The target is a DnaA N-terminal domain-containing protein from unclassified Acidobacteriota.

Target sequence: MPAAPLYAILNSEAGGAEPSNRAMTIWDQVLDALRPKMPAEDFRRWFGATAHASDSGDQITVWVPTESIRRHIVLHYGDAIDRALAALGRQNTLVRLIVGGGDEDDEEE

Starting minibinder: GPLLRLSPEGVQAVKSMVRDYGYYMDDEAEAGELRRIAQELLSAPARSPEELRAKAQRLADFFERYRDYFLRRAQ

Modelled complex:
Amino acid sequence: MPAAPLYAILNSEAGGAEPSNRAMTIWDQVLDALRPKMPAEDFRRWFGATAHASDSGDQITVWVPTESIRRHIVLHYGDAIDRALAALGRQNTLVRLIVGGGDEDDEEE
Amino acid sequence: GPLLRLSPEGVQAVKSMVRDYGYYMDDEAEAGELRRIAQELLSAPARSPEELRAKAQRLADFFERYRDYFLRRAQ
């Protein structure tokens, strides 16, 4: 086995810049629908560090950085996310927010 | 007969309940069961009104078992 799933750093969804040339994930489309509905600082604070993790058709999984952000999104933006999904034809899809994810280029002590 | 699905309002109600209930759940197995029951209701069409009601009843039963518990914890 390679020394770590570090191709995830380069080749996975996070690695290749080529896979993201124009391809928007469903989460990107939800974020675009939400952005004009709130102040820019709020959008950056609550959604700026979220990332698409997967989309099975029945469920979308999204990485969020902290439990506090997950709770805030669920409590205050859950209806807005569901409305955005309905407008995108995904009304039957559940959203799962999980804490963690993102790339590991942070070598902080 | 024709295949049946929840109305748009029913879909939104189910999604809201799953989201709000999952906020209070810290047991991954229970959260997974809730999502499975909900996805069965949301994604698979029913062959009769009785089948659709049975799927909805399983979700309602799940929430009734935990309703009083969660209301008390919300205080």
């Amino acid at each position: 086995m390679p020394a770590a799933p570090l191709y995830a750093i380069l080749n996975s969804e996070a690695g290749g810049a080529e896979p993201s040339n124009r391809a928007m994930t469903i989460w990107d489309q939800v974020l675009d629908a939400l952005r004009p509905k709130m102040p820019a600082e709020d959008f950056r604070r609550w959604f700026g560090a979220t990332a698409h993790a997967s989309d099975s058709g029945d469920q979308i999984t999204v990485w969020v950085p902290t439990e506090s952000i997950r709770r805030h999104i669920v409590l205050h933006y859950g209806d807005a996310i569901d409305r955005a999904l309905a407008a995108l034809g995904r009304q039957n899809t559940l959203v799962r927010l999980i804490v963690g994810g993102g790339d590991e280029d942070d070598e902080e002590e | 007969g024709p295949l049946l699905r929840l109305s748009p309002e029913g879909v939104q109600a189910v999604k809201s309940m799953v989201r709000d209930y999952g906020y209070y759940m810290d047991d991954e197995a229970e959260a997974g069961e809730l999502r499975r029951i909900a996805q069965e209701l949301l994604s698979a069409p029913a062959r009769s009104p009785e089948e659709l009601r049975a799927k909805a009843q399983r979700l309602a039963d799940f929430f009734e078992r935990y309703r009083d518990y969660f209301l008390r914890r919300a205080q």

All structures and binding changes here are what a computational model predicts, not what anyone has observed.

The starting design is our first reference, the design to beat. Its loop residue E28 has no steady contact with the target. Is the mutation E28N something I'd regret ordering?

Prediction: No, it improves binding and becomes the reference. N28 makes no steady contact either, but neighboring D27 gains a salt bridge to the target's R96. Other contacts come and go, so the cause is unclear.

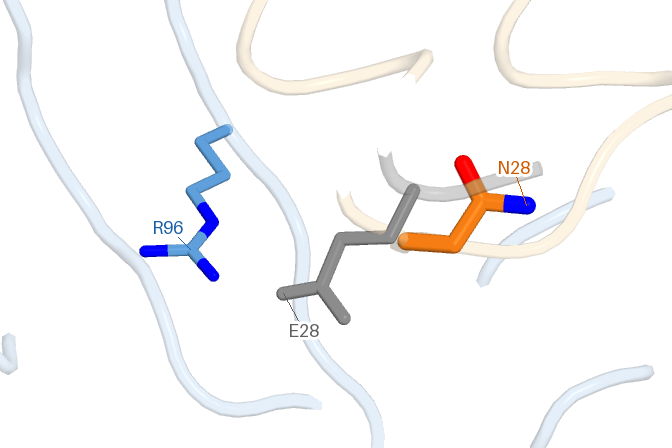
E28N near the target's R96, with the old side chain gray, the new one orange and target residues blue. The close-ups each come from a single predicted structure, whose polar contacts are dashed; only those that persist from model to model count as bonds in the text.

S16 and D20, on the binder's first helix, also lack steady contacts. Can S16R with D20I be regarded as beneficial for engaging the target?

Prediction: Yes, and both are carried forward. R16 forms a salt bridge with the target's D79, while I20 brushes V74 and L75. Adding a positive charge and removing a negative one probably suits this acidic patch, though either mutation could be responsible.

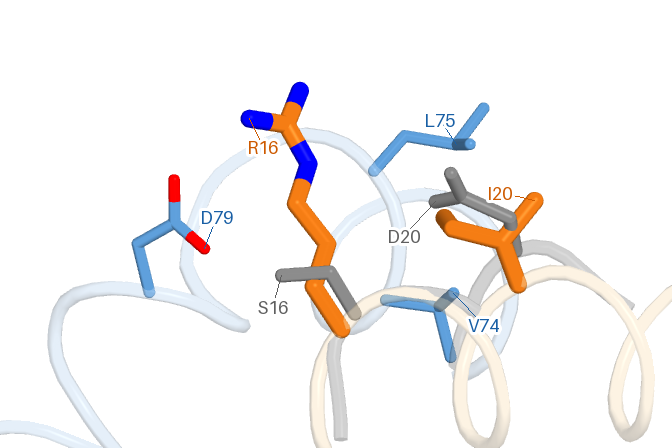
S16R and D20I with the target's V74, L75 and D79.

On the binder's second helix, R35 hydrogen-bonds to the target's Q59 and lies against L94 and the like-charged R96. Would R35F bind less well than the reference?

Prediction: Yes, less well, so R35 stays. F35 rests against the same three residues, but its hydrogen bond to Q59 is gone, as is the one from binder Q39. Those losses may outweigh the relief of charge repulsion.

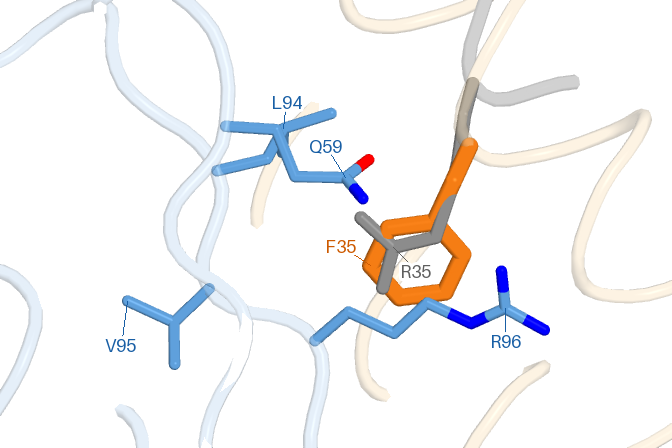
R35F with the target's Q59, L94, V95 and R96.

K15, on the first helix, forms a salt bridge with the target's D82, touches L94 and hydrogen-bonds to the backbone of Q91 and T93. Is a variant combining K15E with R35G, which removes the side chain beside R96, a tighter or a looser binder?

Prediction: Far looser, with no reliable pose, and we keep neither. Glutamate would face D82 with a like charge and cannot donate lysine's hydrogen bonds, but the glycine may hurt too.

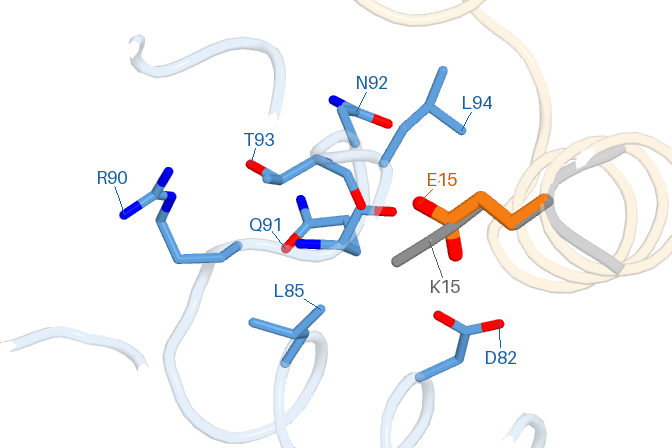
K15E laid onto the earlier design's pose, with the target's D82, L85 and R90 through L94.

The binder's R19 lies across the target's V74 and G78, hydrogen-bonds to the G78 backbone and pairs with both D79 and D82. Would R19H, together with R35K beside the target's R96, count as affinity-maturing?

Prediction: No, affinity erodes sharply, and the reference stands. The model cannot place this variant confidently. Histidine, short and mostly neutral, is unlikely to bridge two aspartates, although R35K's share is unknown.

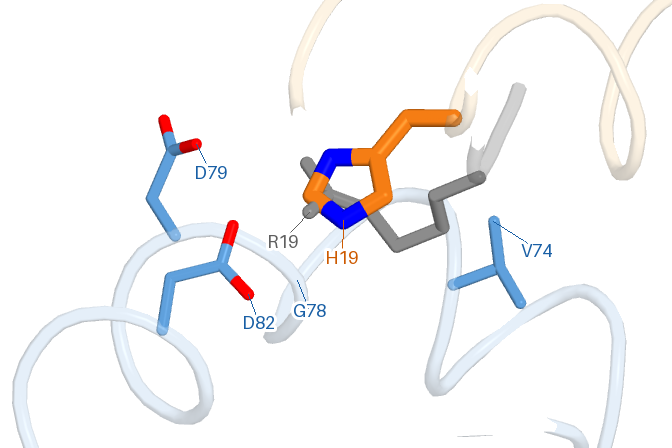
R19H with the target's V74, G78, D79 and D82.

Take K15 again, paired with the target's D82, and L42, which sits against the target's L94 from the second helix. Is the K15H, L42A variant stronger or weaker than the reference?

Prediction: Much weaker, without a convincing pose, so both are dropped. Histidine probably lacks lysine's reach and charge, and alanine would cover less of L94. Either could account for the loss.

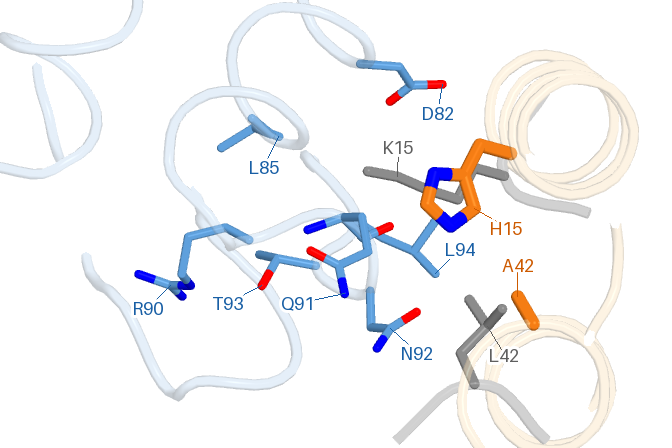
K15H and L42A with the target's D82, L85 and R90 through L94.

The binder's Q39 touches the target's D58 and L94 and hydrogen-bonds to Q59, which R35 also does. Would I regret ordering R35F together with Q39R?

Prediction: No, binding improves, and this is the new reference. R39 makes a salt bridge with D58 while touching Q59 and L94, and F35 lies along the target's strand at L94, V95 and R96. Since R35F alone lost ground, Q39R makes the difference, probably through its new charge pair.

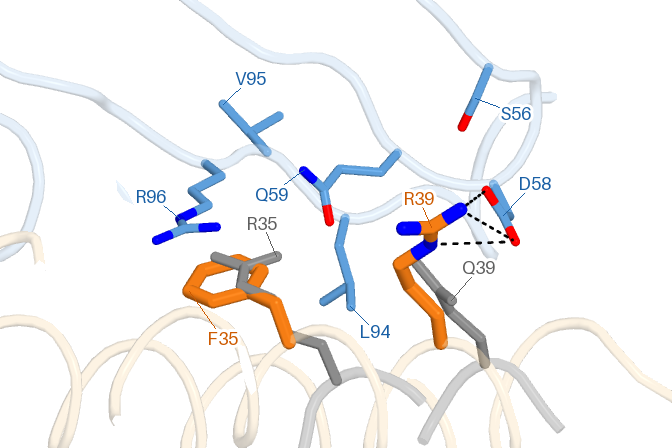
R35F and Q39R with the target's S56, D58, Q59 and L94 through R96.

With F35 on that strand and R39 paired with the target's D58, can F35H plus R39E be regarded as beneficial?

Prediction: No, it is highly detrimental, and we discard it. No dependable pose emerges. Glutamate would likely repel D58, and histidine offers the strand a smaller, more polar ring; this step cannot separate the two effects.

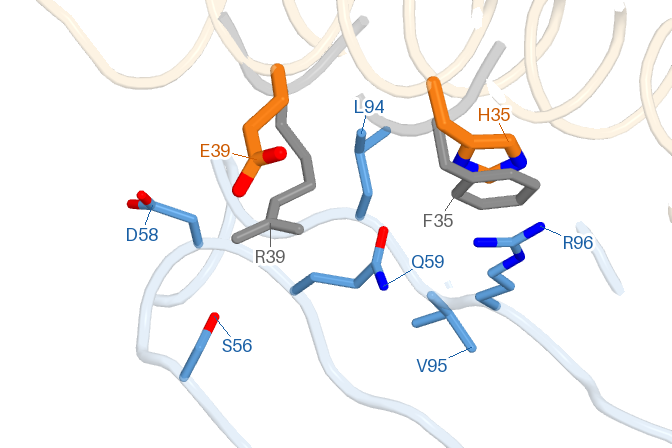
R39E and F35H with the target's S56, D58, Q59 and L94 through R96.

K15 still holds the target's D82, Q91 and T93. At the end of the same helix, Y23 rests on the target's R71, V74 and L75, with a backbone hydrogen bond to R71. Would K15F with Y23K bind less well?

Prediction: Yes, far less well, with no trustworthy pose, so the reference holds. Phenylalanine supplies neither charge nor side-chain hydrogen bonds, and K23 would bring a positive charge near R71. Every K15 replacement has fared badly, though always alongside another mutation.

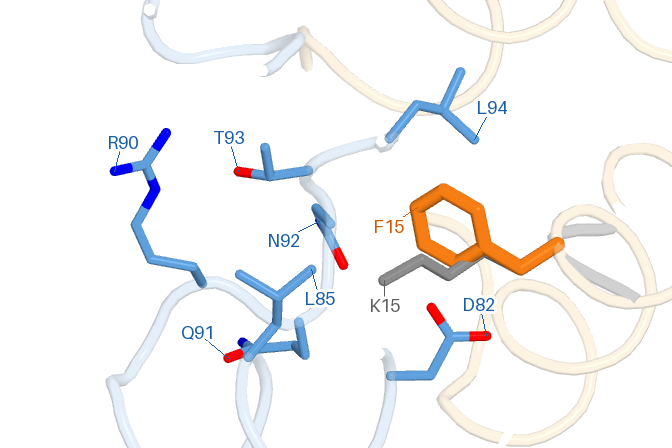
K15F laid onto the earlier design's pose, with the target's D82, L85 and R90 through L94.

The binder's R39 both packs against the target's D58, Q59 and L94 and forms a salt bridge with D58. Does R39L alone give a tighter or a looser binder?

Prediction: Much looser, and R39 stays. Leucine touches the same three residues but loses the salt bridge, and binder L42 loses a backbone hydrogen bond to N92. Packing alone seems insufficient here.

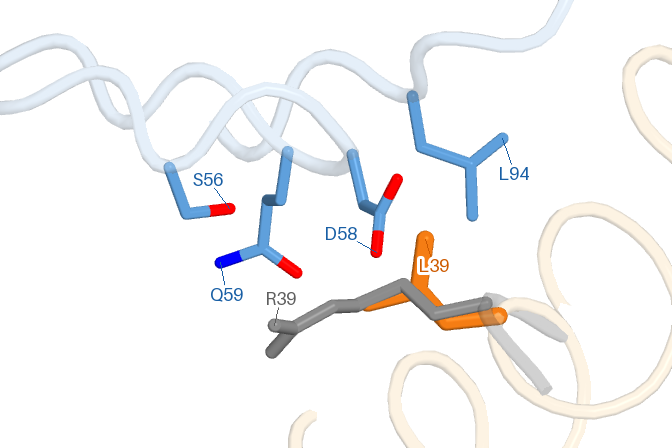
R39L with the target's S56, D58, Q59 and L94.

G22, late in the first helix, makes a backbone hydrogen bond with the target's R70, and S43, on the second, touches D58. Would G22A with S43G be considered affinity-maturing?

Prediction: Yes, it matures affinity, and both join the reference. A22 keeps the bond to R70, G43 only grazes D58, and R39 gains a hydrogen bond to the target's S56. Alanine may steady the helix, or glycine may give R39 room.

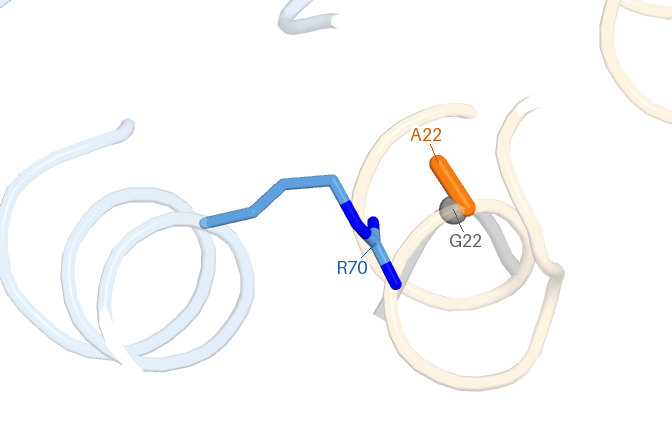
G22A with the target's R70.

The binder's loop residue D27 now leans on the target's I98, while R39 engages S56, D58, Q59 and L94. Is the D27W, R39N variant stronger or weaker?

Prediction: Far weaker, so neither is kept. W27 finds no steady contact. N39 touches D58 and hydrogen-bonds to Q59, but has no salt bridge. That echoes R39L, although the tryptophan may contribute.

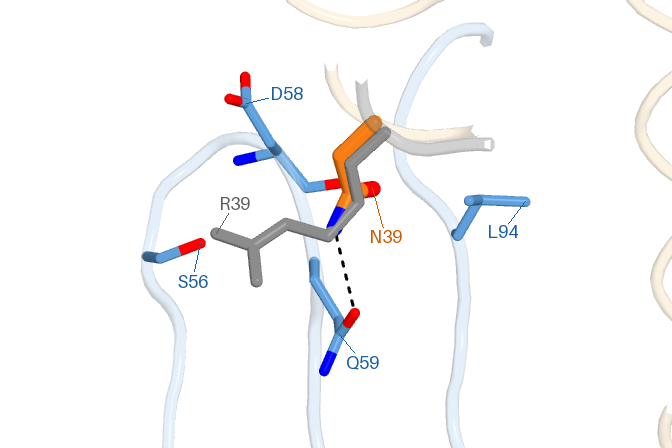
R39N with the target's S56, D58, Q59 and L94.

L3, in a loop near the binder's N-terminus, has no steady target contact. Is L3P something I'd regret ordering?

Prediction: Not really; binding is about the same, and the reference keeps L3. Proline makes no steady contact either, presumably because this position lies away from the interface.

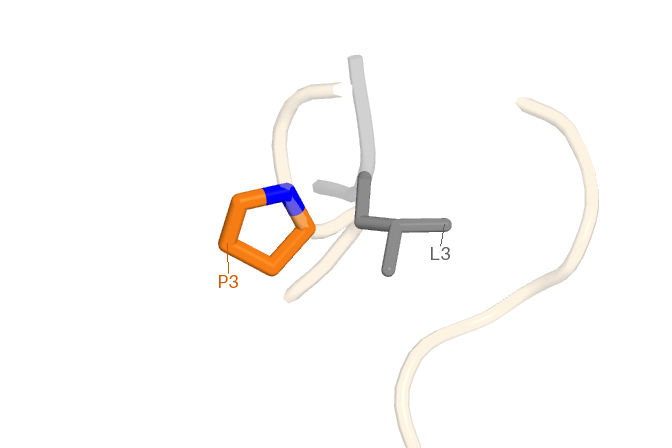
L3P, with no target residue close enough to be drawn.

The binder's R16 pairs with the target's D79, and the A22 backbone bonds to R70. Can R16S with A22G be regarded as beneficial?

Prediction: No, it is strongly detrimental, and both are rejected. S16 and G22 make only glancing contact with their former partners, and binder M25 also loses its backbone bond to R70. The missing salt bridge and a more flexible helix end are both plausible causes.

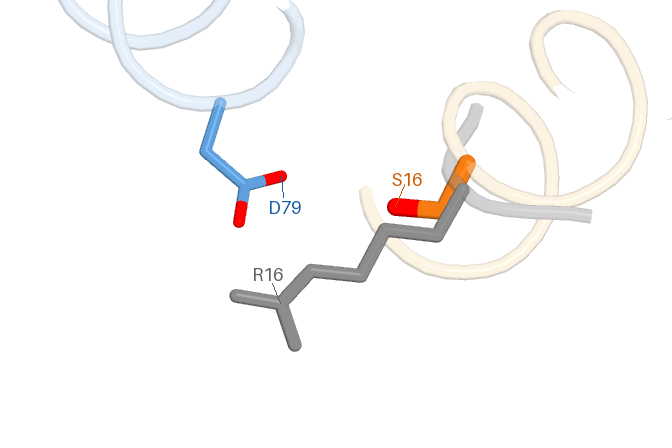
R16S with the target's D79.

The binder's N28 now makes a backbone hydrogen bond with the target's R96. Would N28E bind less well than the reference?

Prediction: No, about as well, and N28 stays. E28 keeps that bond and adds salt bridges to R70 and R96, but binder A22 and Y23 lose their backbone bonds to R70. The gains and losses may cancel, and the earlier advantage of asparagine seems to depend on the rest of the design.

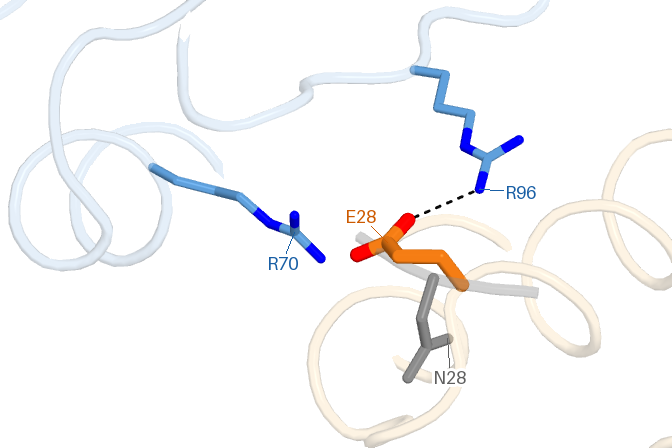
N28E with the target's R70 and R96.

The binder's F35 covers the target's L94, V95 and R96. With R39 in place, does F35R give a tighter or a looser binder?

Prediction: Looser, so F35 stays. R35 touches only R96, like charge against like, and no longer has its original hydrogen bond to Q59. The preference has reversed, perhaps because R39 now occupies the space by Q59, leaving position 35 better served by a ring.

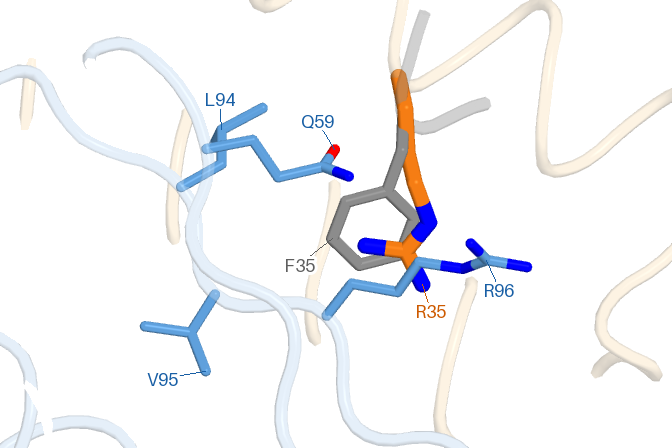
F35R with the target's Q59, L94, V95 and R96.

The best design overall carries S16R, D20I, G22A, E28N, R35F, Q39R and S43G. It is predicted to bind far better than the start, with a confidently modelled interface.

Final sequence: GPLLRLSPEGVQAVKRMVRIYAYYMDDNAEAGELFRIARELLGAPARSPEELRAKAQRLADFFERYRDYFLRRAQ

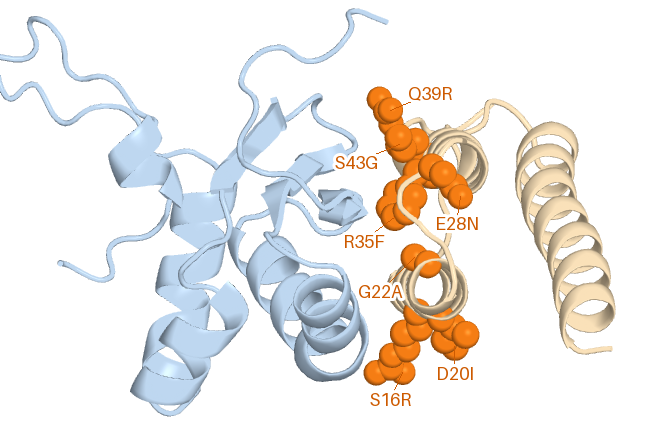
The whole final complex, with the target pale blue, the binder pale orange and side chains that differ from the start as orange spheres.

What does this target want? The predictions favor long, positive side chains facing its aspartates: binder K15 at D82 and the nearby backbone, R16 at D79, R19 between those two aspartates, and R39 at D58. The evidence is cleanest for R39, since the others were changed only in pairs.

They also favor nonpolar cover: binder Y23 over the target's V74 and L75, L42 on L94, and F35 along L94 to R96, provided R39 is present. Alanine at binder position 22, where the backbone meets the target's R70, is favored together with glycine at 43.

The predictions argue against acidic or neutral replacements at the four positive positions, and against arginine at 35 once 39 is arginine. Extra salt bridges from position 28 bring no predicted gain in the final design.